Q: The target is a plasmid stabilization protein from an unclassified Devosia.

Target sequence: MIVVQLTPAAVEDLADIARFIVVDSPSRAASFVQELVEACEGLADHPERFAMLDRYEHKALRRRPIGQYLIVYRILNSGVEVIRVLSAWQDLDDALDGL

Starting minibinder: LFRRFRRLWRRLRRRFGPRFSRRLYEKFESIISKNNGNFLKLIKDFINVTTDFVTDNGDDDDDFFDFDDDDPDDALAFLLVLVFDFLRDLEDDA

Here is the predicted structure of the unmutated complex.
């Protein structure tokens, strides 16, 4: 059984997404965060099916697109680790600095 | 840990009064007690409980939260922020 876990940074990314959307639509914030969570949970099923993240292949990072966001994750012996949930408006190099 | 639950309870009680806050608090406490440190499942379960609380999704002829002059959207916004504040506090202690 593959376990999917969020890093602290990924939890904060989800929180930031929720806080951003809730200003306009609390119901949309709830539903969209659930979509993201379900997409993260779905990585337990054939996590290799999504493409590697360009320029980060050497760190084994992959990405799953959901709307205008990317779930950035990697496959470990212990399971799947979701590193970040980033918007298309973010600079990936800045967001993934230190990896 | 127990300080996080007291803060959670105080914020809920201040917003919704003691009756409905106790129902919601008990659901949150149950989620935490059954979880093994997986924040993905915590987020999922908390959002489901908050959405059900606001949208009146009971199975039976139960009394649901009655929004007198309150707006369900405002209640949901409050609960979503509360949930993520609580999760941040849990993670900072880990």
């Amino acid at each position: 059984m593959i376990v999917v876990q969020l890093t602290p940074a990924a939890v904060e990314d989800l929180a930031d997404i929720a806080r951003f959307i809730v200003v306009d639509s609390p119901s949309r914030a709830a539903s969209f965060v659930q979509e993201l969570v379900e997409a993260c949970e779905g990585l337990a099923d054939h996590p290799e099916r999504f493409a590697m993240l360009d320029r980060y292949e050497h760190k084994a990072l992959r990405r799953r697109p959901i709307g205008q966001y990317l779930i950035v994750y990697r496959i470990l012996n212990s399971g799947v680790e979701v590193i970040r949930v980033l918007s298309a408006w973010q600079d990936l190099d800045d967001a993934l600095d230190g990896l | 840990l127990f300080r996080r639950f007291r803060r959670l309870w105080r914020r809920l009680r201040r917003r919704f009064g003691p009756r409905f806050s106790r129902r919601l608090y008990e659901k949150f406490e149950s989620i935490i007690s059954k979880n093994n440190g997986n924040f993905l499942k915590l987020i999922k379960d908390f959002i489901n409980v908050t959405t059900d609380f606001v949208t009146d999704n009971g199975d039976d002829d139960d009394d649901f939260f009655d929004f007198d002059d309150d707006d369900p959207d405002d209640a949901l916004a409050f609960l979503l922020v509360l949930v993520f504040d609580f999760l941040r506090d849990l993670e900072d202690d880990a």

A: The structures and binding effects that follow are computed, not measured, and may be mistaken.

Q: Good or bad for binding: N38I in the binder?

A: Bad, with a large predicted loss. The binder's Asn38 sits in a loop and hydrogen-bonds to the backbone of target Val4. With isoleucine, the binder cannot be placed reliably on the target. Asparagine may suit this loop through its polar amide or the backbone shapes it allows.

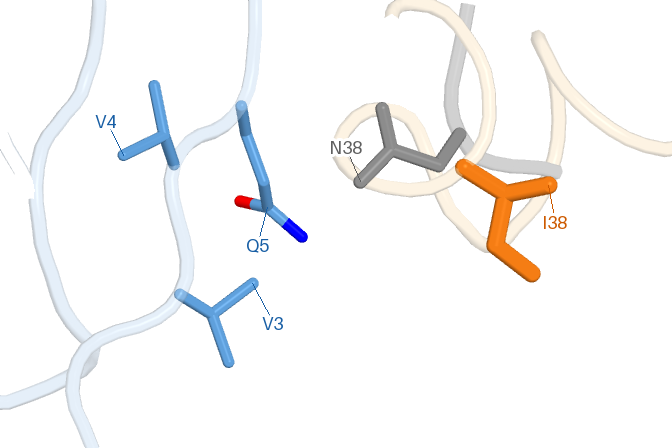
N38I near target Val3, Val4 and Gln5, with the old side chain gray, the new one orange and target residues blue. The close-ups each come from a single predicted structure, whose polar contacts are dashed; the discussion ignores those that don't recur across predictions.

Q: Do L76M, A77E and E91Y strengthen how the binder holds onto the target?

A: No, predicted binding stays roughly where it was. All three lie in helix 4. Met76 keeps target Pro26 and trades Ser27 for Ala30, Glu77 reaches target Val22 as well as Pro26, and Tyr91 keeps target Pro8 but loses Val11. These shifts may offset one another, and the swaps are not kept.

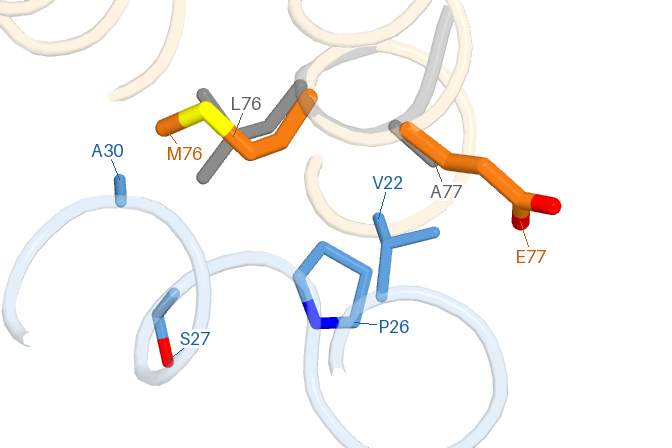
L76M and A77E beside target Val22, Pro26, Ser27 and Ala30.

Q: Say we engineered L80Y into the binder. Gain, loss, or no real change?

A: A large predicted loss. Both side chains rest against target Ala30 from helix 4, but the mutant loses hydrogen bonds to target Val4 and Gln34 while picking up contacts with Arg19 and Val33. The bulkier ring may nudge the whole binder out of position.

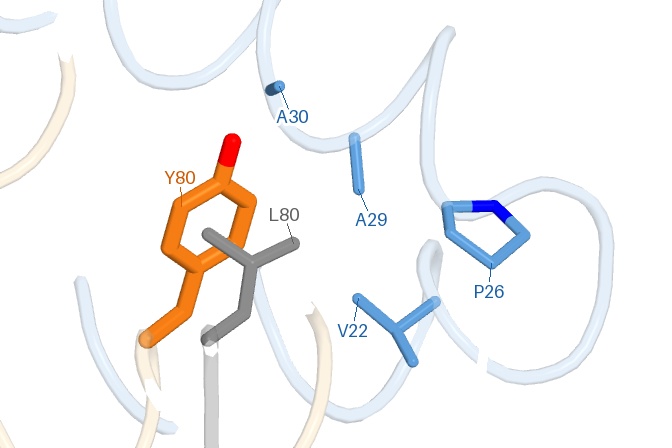
L80Y among target Val22, Pro26, Ala29 and Ala30.

Q: Good or bad for binding: F84L, R88T and D92Y together?

A: Neither, as modelled, so the start remains the best design so far. In helix 4, Phe84 covers target Leu14, Ala15 and Ala18, whereas leucine reaches only Ala15. Thr88 replaces a salt bridge to target Glu12 with simple packing. Asp92 has no lasting partner, but Tyr92 lies against target Pro8 and hydrogen-bonds to Glu12, perhaps making up the difference.

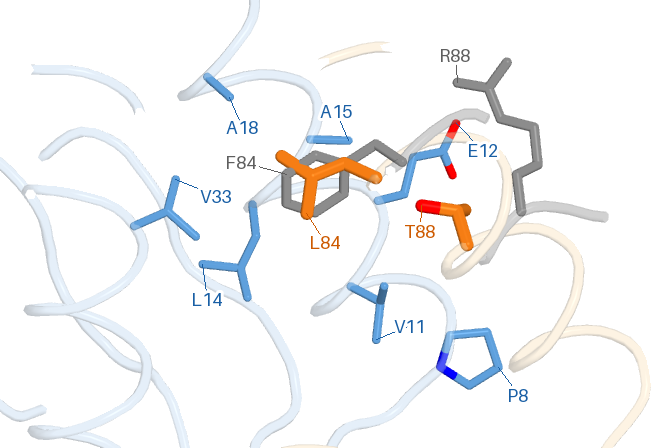
F84L and R88T with target residues including Glu12, Leu14, Ala15 and Ala18.

Q: Do L40M, K44R and L76A strengthen the binder's hold?

A: No, predicted binding gets much weaker. In helix 3, Leu40 nestles among target Val4, Leu6, Val37, Cys40 and Glu41, and methionine misses the cysteine. Arg44 keeps the salt bridge to target Glu41, but its backbone no longer bonds to Gln34. Ala76 only grazes target Pro26, where leucine meets both Pro26 and Ser27. Any of these could contribute.

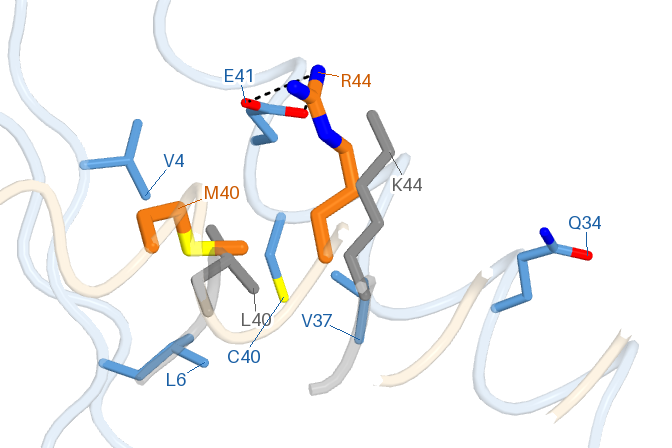
L40M and K44R facing target Val4, Leu6, Gln34, Val37, Cys40 and Glu41.

Q: Suppose the binder carries N38K, K44M and L80V. Gain, loss, or no real change?

A: A heavy predicted loss, with no trustworthy bound arrangement. Lys38 replaces the asparagine that bonds to target Val4, Met44 lacks the charge to pair with target Glu41, and Val80 shortens the side chain facing target Ala30. Their effects cannot be separated.

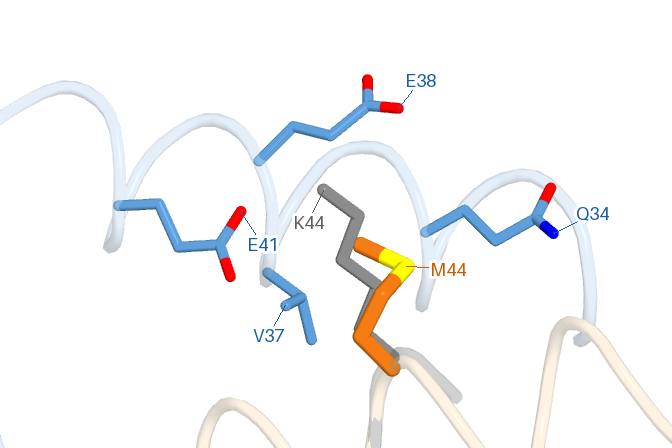
K44M near target Gln34, Val37, Glu38 and Glu41.

Q: Good or bad for binding: N38Q, L40F and E91I?

A: Bad, by a wide predicted margin. Gln38 retains an amide yet makes no consistent contact, so side-chain length may matter in the loop. Phe40 touches the same target residues as leucine, while Ile91 keeps target Val11 and loses Pro8. Binder Lys44 also loses its backbone bond to target Gln34, possibly because the nearby ring shifts helix 3.

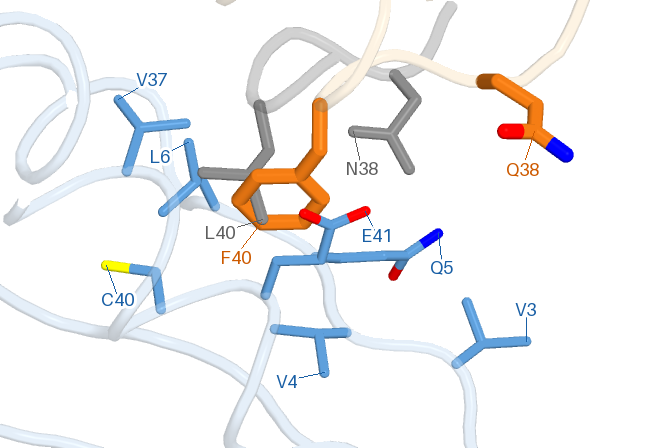
L40F and N38Q with target residues including Val4, Leu6, Val37 and Cys40.

Q: Does A77S strengthen the binder's grip?

A: No, binding is predicted to weaken. Serine sits against target Pro26 just as alanine does, although the binder's distant hydrogen bond to target Val4 disappears. A hydroxyl may be a poor match for the nonpolar proline ring, but the local contacts offer little explanation.

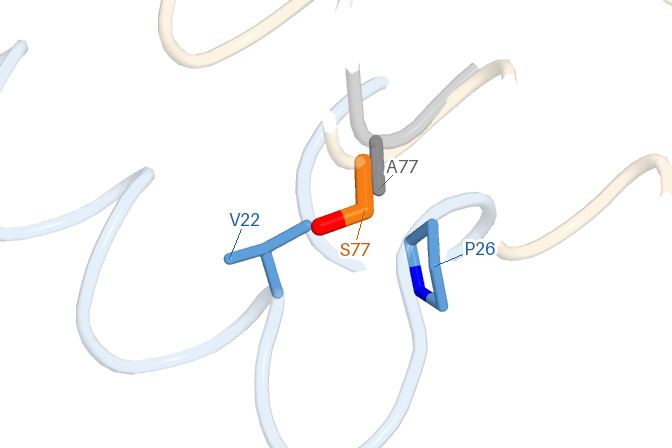
A77S beside target Val22 and Pro26.

Q: Say we put in A77L instead. Gain, loss, or no real change?

A: A large loss in predicted binding. Leucine keeps target Pro26 and adds Val22, but the binder gives up its hydrogen bonds to target Val4 and Gln34. Extra local packing seems to cost the fit elsewhere. Size alone is an incomplete explanation, since glutamate is tolerated here alongside other swaps.

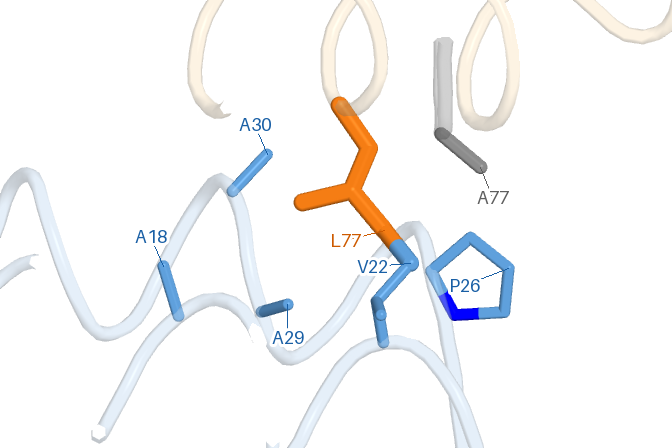
A77L among target Ala18, Val22, Pro26, Ala29 and Ala30.

Q: Good or bad for binding: L40M, A77V and D85G?

A: Very bad, in the prediction, and no dependable complex emerges. Gly85 removes the aspartate that pairs with target Arg19 and may loosen helix 4, since glycine favors flexibility. The other swaps alter side chains facing target Val37 and Pro26, so the cause stays open.

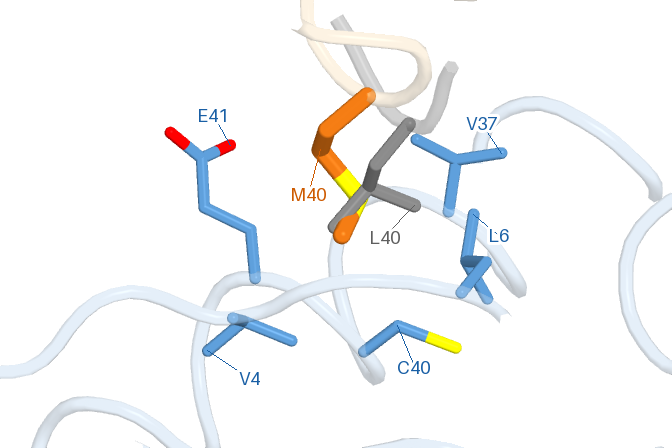
L40M with target Val4, Leu6, Val37, Cys40 and Glu41.

Q: Does I47F strengthen how the binder holds on?

A: No, modelled binding gets far weaker. Ile47, in helix 3, fits against target Ala30, Val33 and Gln34. Phenylalanine loses that alanine, and binder Lys44 and Asn48 both lose their hydrogen bonds to target Gln34. The ring probably fits poorly, and a new salt bridge from binder Arg88 to target Asp16 does not rescue it.

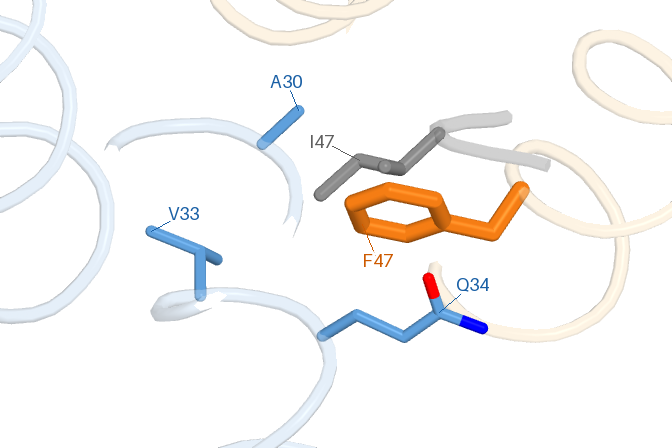
I47F against target Ala30, Val33 and Gln34.

Q: Say we engineered R88Y into the binder. Gain, loss, or no real change?

A: A predicted loss. Arg88 forms a salt bridge with target Glu12, though it also lies near the like charge of target Arg19. Tyrosine removes both interactions and simply leans on that glutamate. Hydrogen bonds to target Val4 and Gln34 also go, so the ring may disturb how the binder sits.

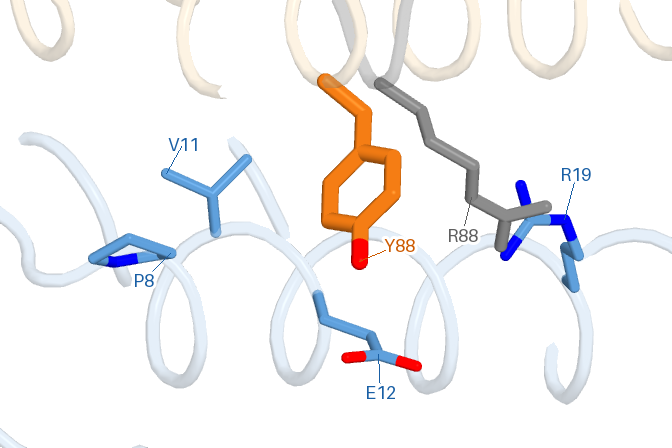
R88Y near target Pro8, Val11, Glu12 and Arg19.

Q: Good or bad for binding: I47T?

A: Bad, with a steep predicted drop. Threonine still meets target Ala30 and Gln34 but no longer reaches Val33. Since both a smaller polar residue and a larger aromatic one fare poorly, this spot appears to need isoleucine's shape as well as its hydrophobicity.

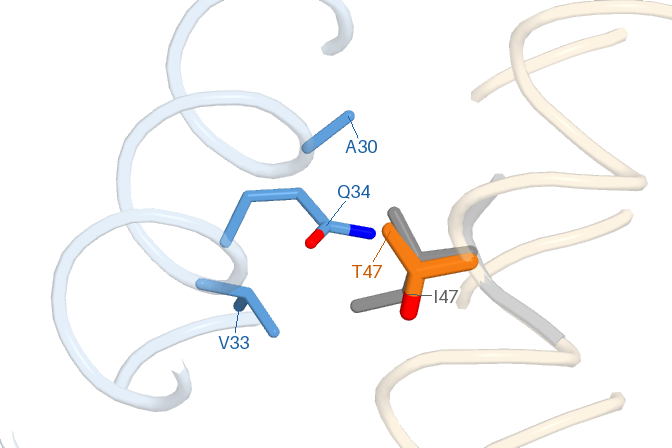
I47T against target Ala30, Val33 and Gln34.

Q: Does V81L strengthen the binder's hold?

A: Yes, it is predicted to strengthen binding. Val81, in helix 4, makes no persistent contact, whereas the longer leucine reaches target Arg19. Arginine has a nonpolar stretch beneath its charged tip, which may give leucine a surface to cover. This mutant becomes the best design so far, and V81L carries forward.

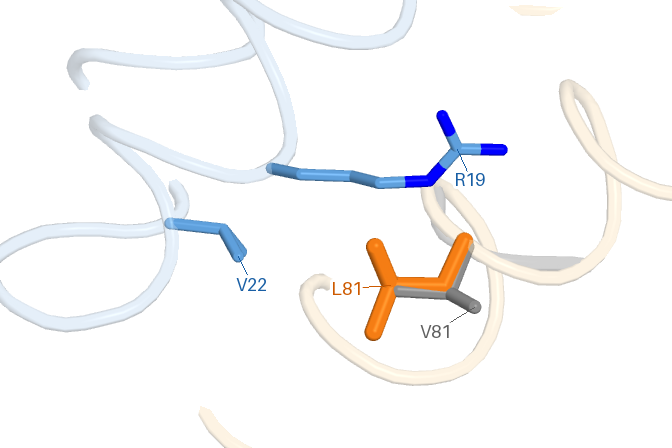
V81L beside target Arg19 and Val22.

Q: Suppose we add F84L to that design. Gain, loss, or no real change?

A: A loss, as modelled. Phe84 spans target Leu14, Ala15 and Ala18, and leucine keeps only Ala15. Binder Leu81 now touches target Ala18, but the bond to target Val4 is gone. The smaller side chain probably covers this patch less well.

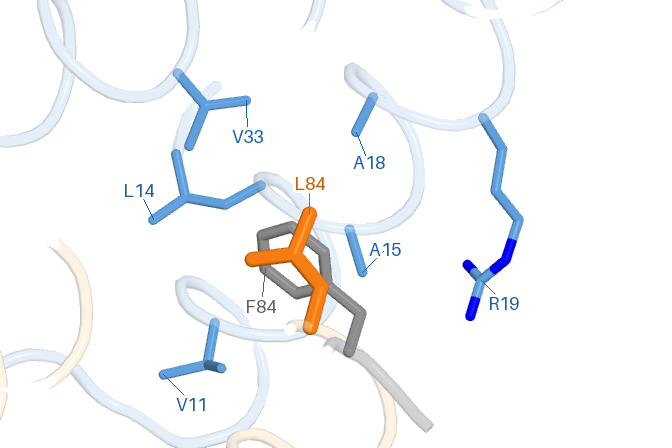
F84L with target residues including Leu14, Ala15, Ala18 and Arg19.

Q: Good or bad for binding: I43V, F84L and R88T?

A: Bad, by prediction, against the V81L design. Val43 in helix 3 retains isoleucine's contact with target Val37, Leu84 holds target Ala15 and Ala18 but loses Leu14, and Thr88 merely brushes the target where arginine pairs with Glu12. Each swap shrinks a side chain, which may leave the interface underfilled.

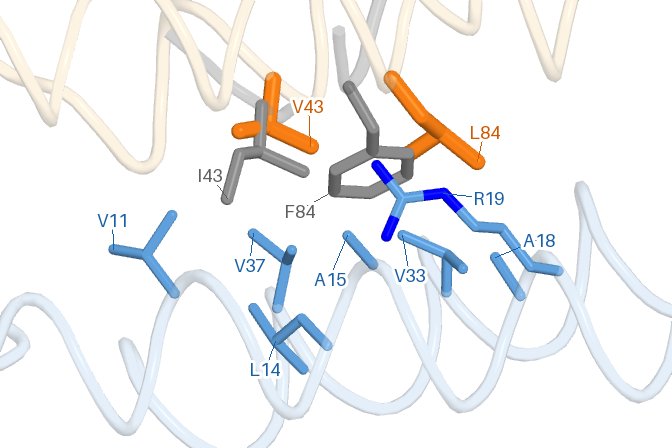
F84L and I43V with target residues including Leu14, Ala15, Ala18 and Val37.

Q: Do L76F, L80H and F84E strengthen the binder's grip?

A: No, predicted binding gets far weaker, and the binder's placement becomes uncertain. The original side chains form a nonpolar strip along helix 4, covering target residues that include Pro26, Ala30 and Ala15. Adding bulk, polarity and charge together plausibly spoils that match.

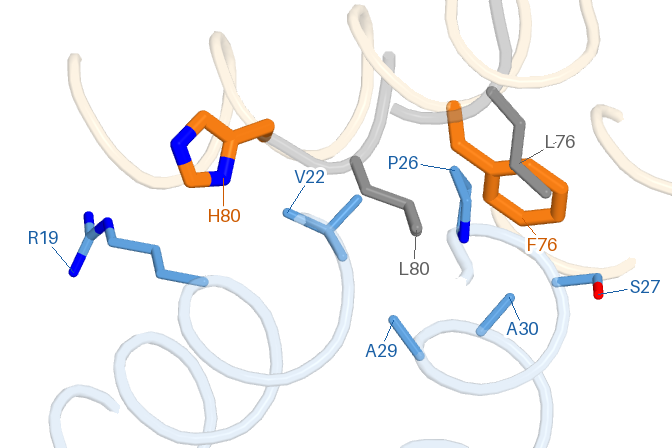
L76F and L80H, with the mutant overlaid on the earlier design's pose, near target Pro26, Ser27, Ala29 and Ala30.

Q: Say we engineered in F84L, E91A and D92Y. Gain, loss, or no real change?

A: A predicted gain, making this the best design so far, with all three joining V81L. Leu84 again keeps only target Ala15, and Ala91 preserves glutamate's contacts with target Pro8 and Val11. Unlike aspartate, Tyr92 rests on target Pro8 and Glu12 and hydrogen-bonds to the latter.

Since F84L alone hurts, the benefit probably comes from one or both of its companions, through new packing or less negative charge near target Glu12. Binder Asn38 loses its bond to target Val4 here too, so that bond alone cannot explain the earlier losses.

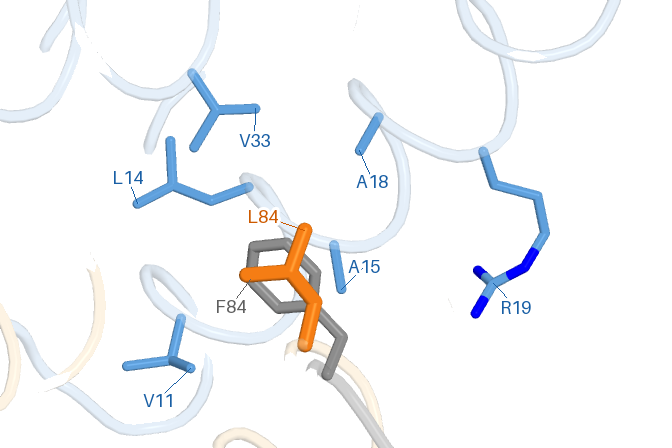
F84L among target Val11, Leu14, Ala15, Ala18, Arg19 and Val33.

Q: Good or bad for binding: F39Y, K44R and R88T on top of that?

A: Neither good nor bad in the prediction, so they are not kept. Tyr39 in helix 3 meets target Val11 as phenylalanine does, and Arg44 preserves the backbone bond to target Gln34 and the salt bridge to Glu41. Thr88 still touches target Glu12, and removing the positive charge near target Arg19 brings no evident benefit in this combination.

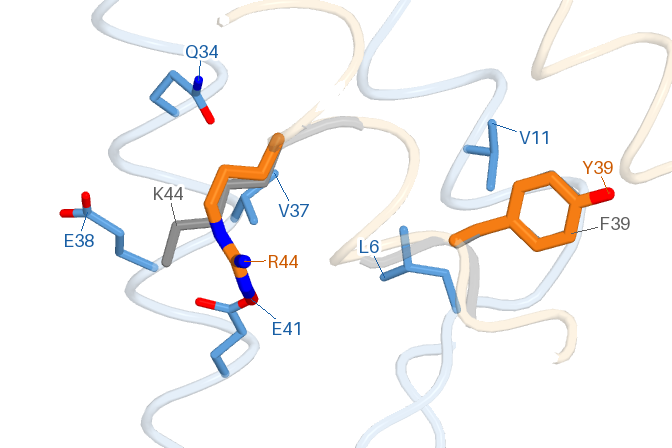
K44R and F39Y with target residues including Val11, Gln34 and Glu41.

Q: Which design comes out best overall?

A: The one carrying V81L, F84L, E91A and D92Y. It is predicted to bind far better than the start, and its interface is modelled with confidence.

Its sequence is: LFRRFRRLWRRLRRRFGPRFSRRLYEKFESIISKNNGNFLKLIKDFINVTTDFVTDNGDDDDDFFDFDDDDPDDALAFLLLLVLDFLRDLAYDA

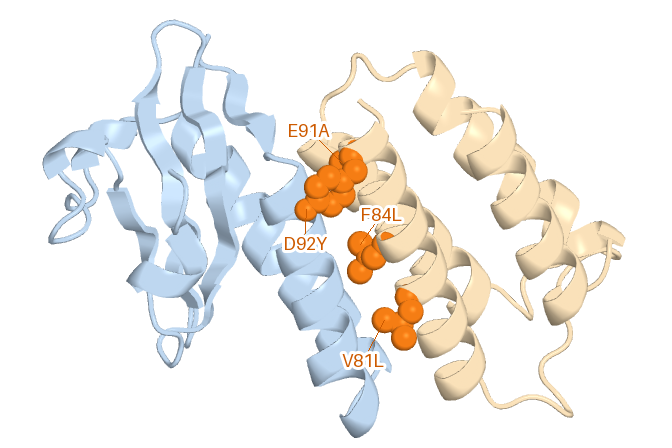
The whole final complex, with the target pale blue, the binder pale orange and side chains that differ from the start as orange spheres.

Q: What does this target want from a binder?

A: The predictions favor closely fitted nonpolar side chains on two helices, edged by polar contacts. On helix 3, binder Leu40 and Ile43 cover the patch around target Val37, and Ile47 fits against target Val33. A positive residue at binder position 44 pairs with target Glu41, while its backbone and binder Asn48 bond to target Gln34. In the preceding loop, asparagine is the safest choice at 38.

On helix 4, they favor Leu76 and Ala77 by target Pro26, Leu80 by target Ala30, and Leu81 and Asp85 by target Arg19. Ala91 and Tyr92 are favored as a pair near target Pro8 and Glu12. Leucine is tolerated at binder position 84 in their company, although phenylalanine does better when that swap is tested alone.

The predictions argue against aromatic rings at binder positions 47, 80 and 88, threonine at 47, serine or leucine at 77, and adding bulk, polarity and charge together along the nonpolar strip. They favor extending side chains that do not yet reach the target over enlarging those that already fit.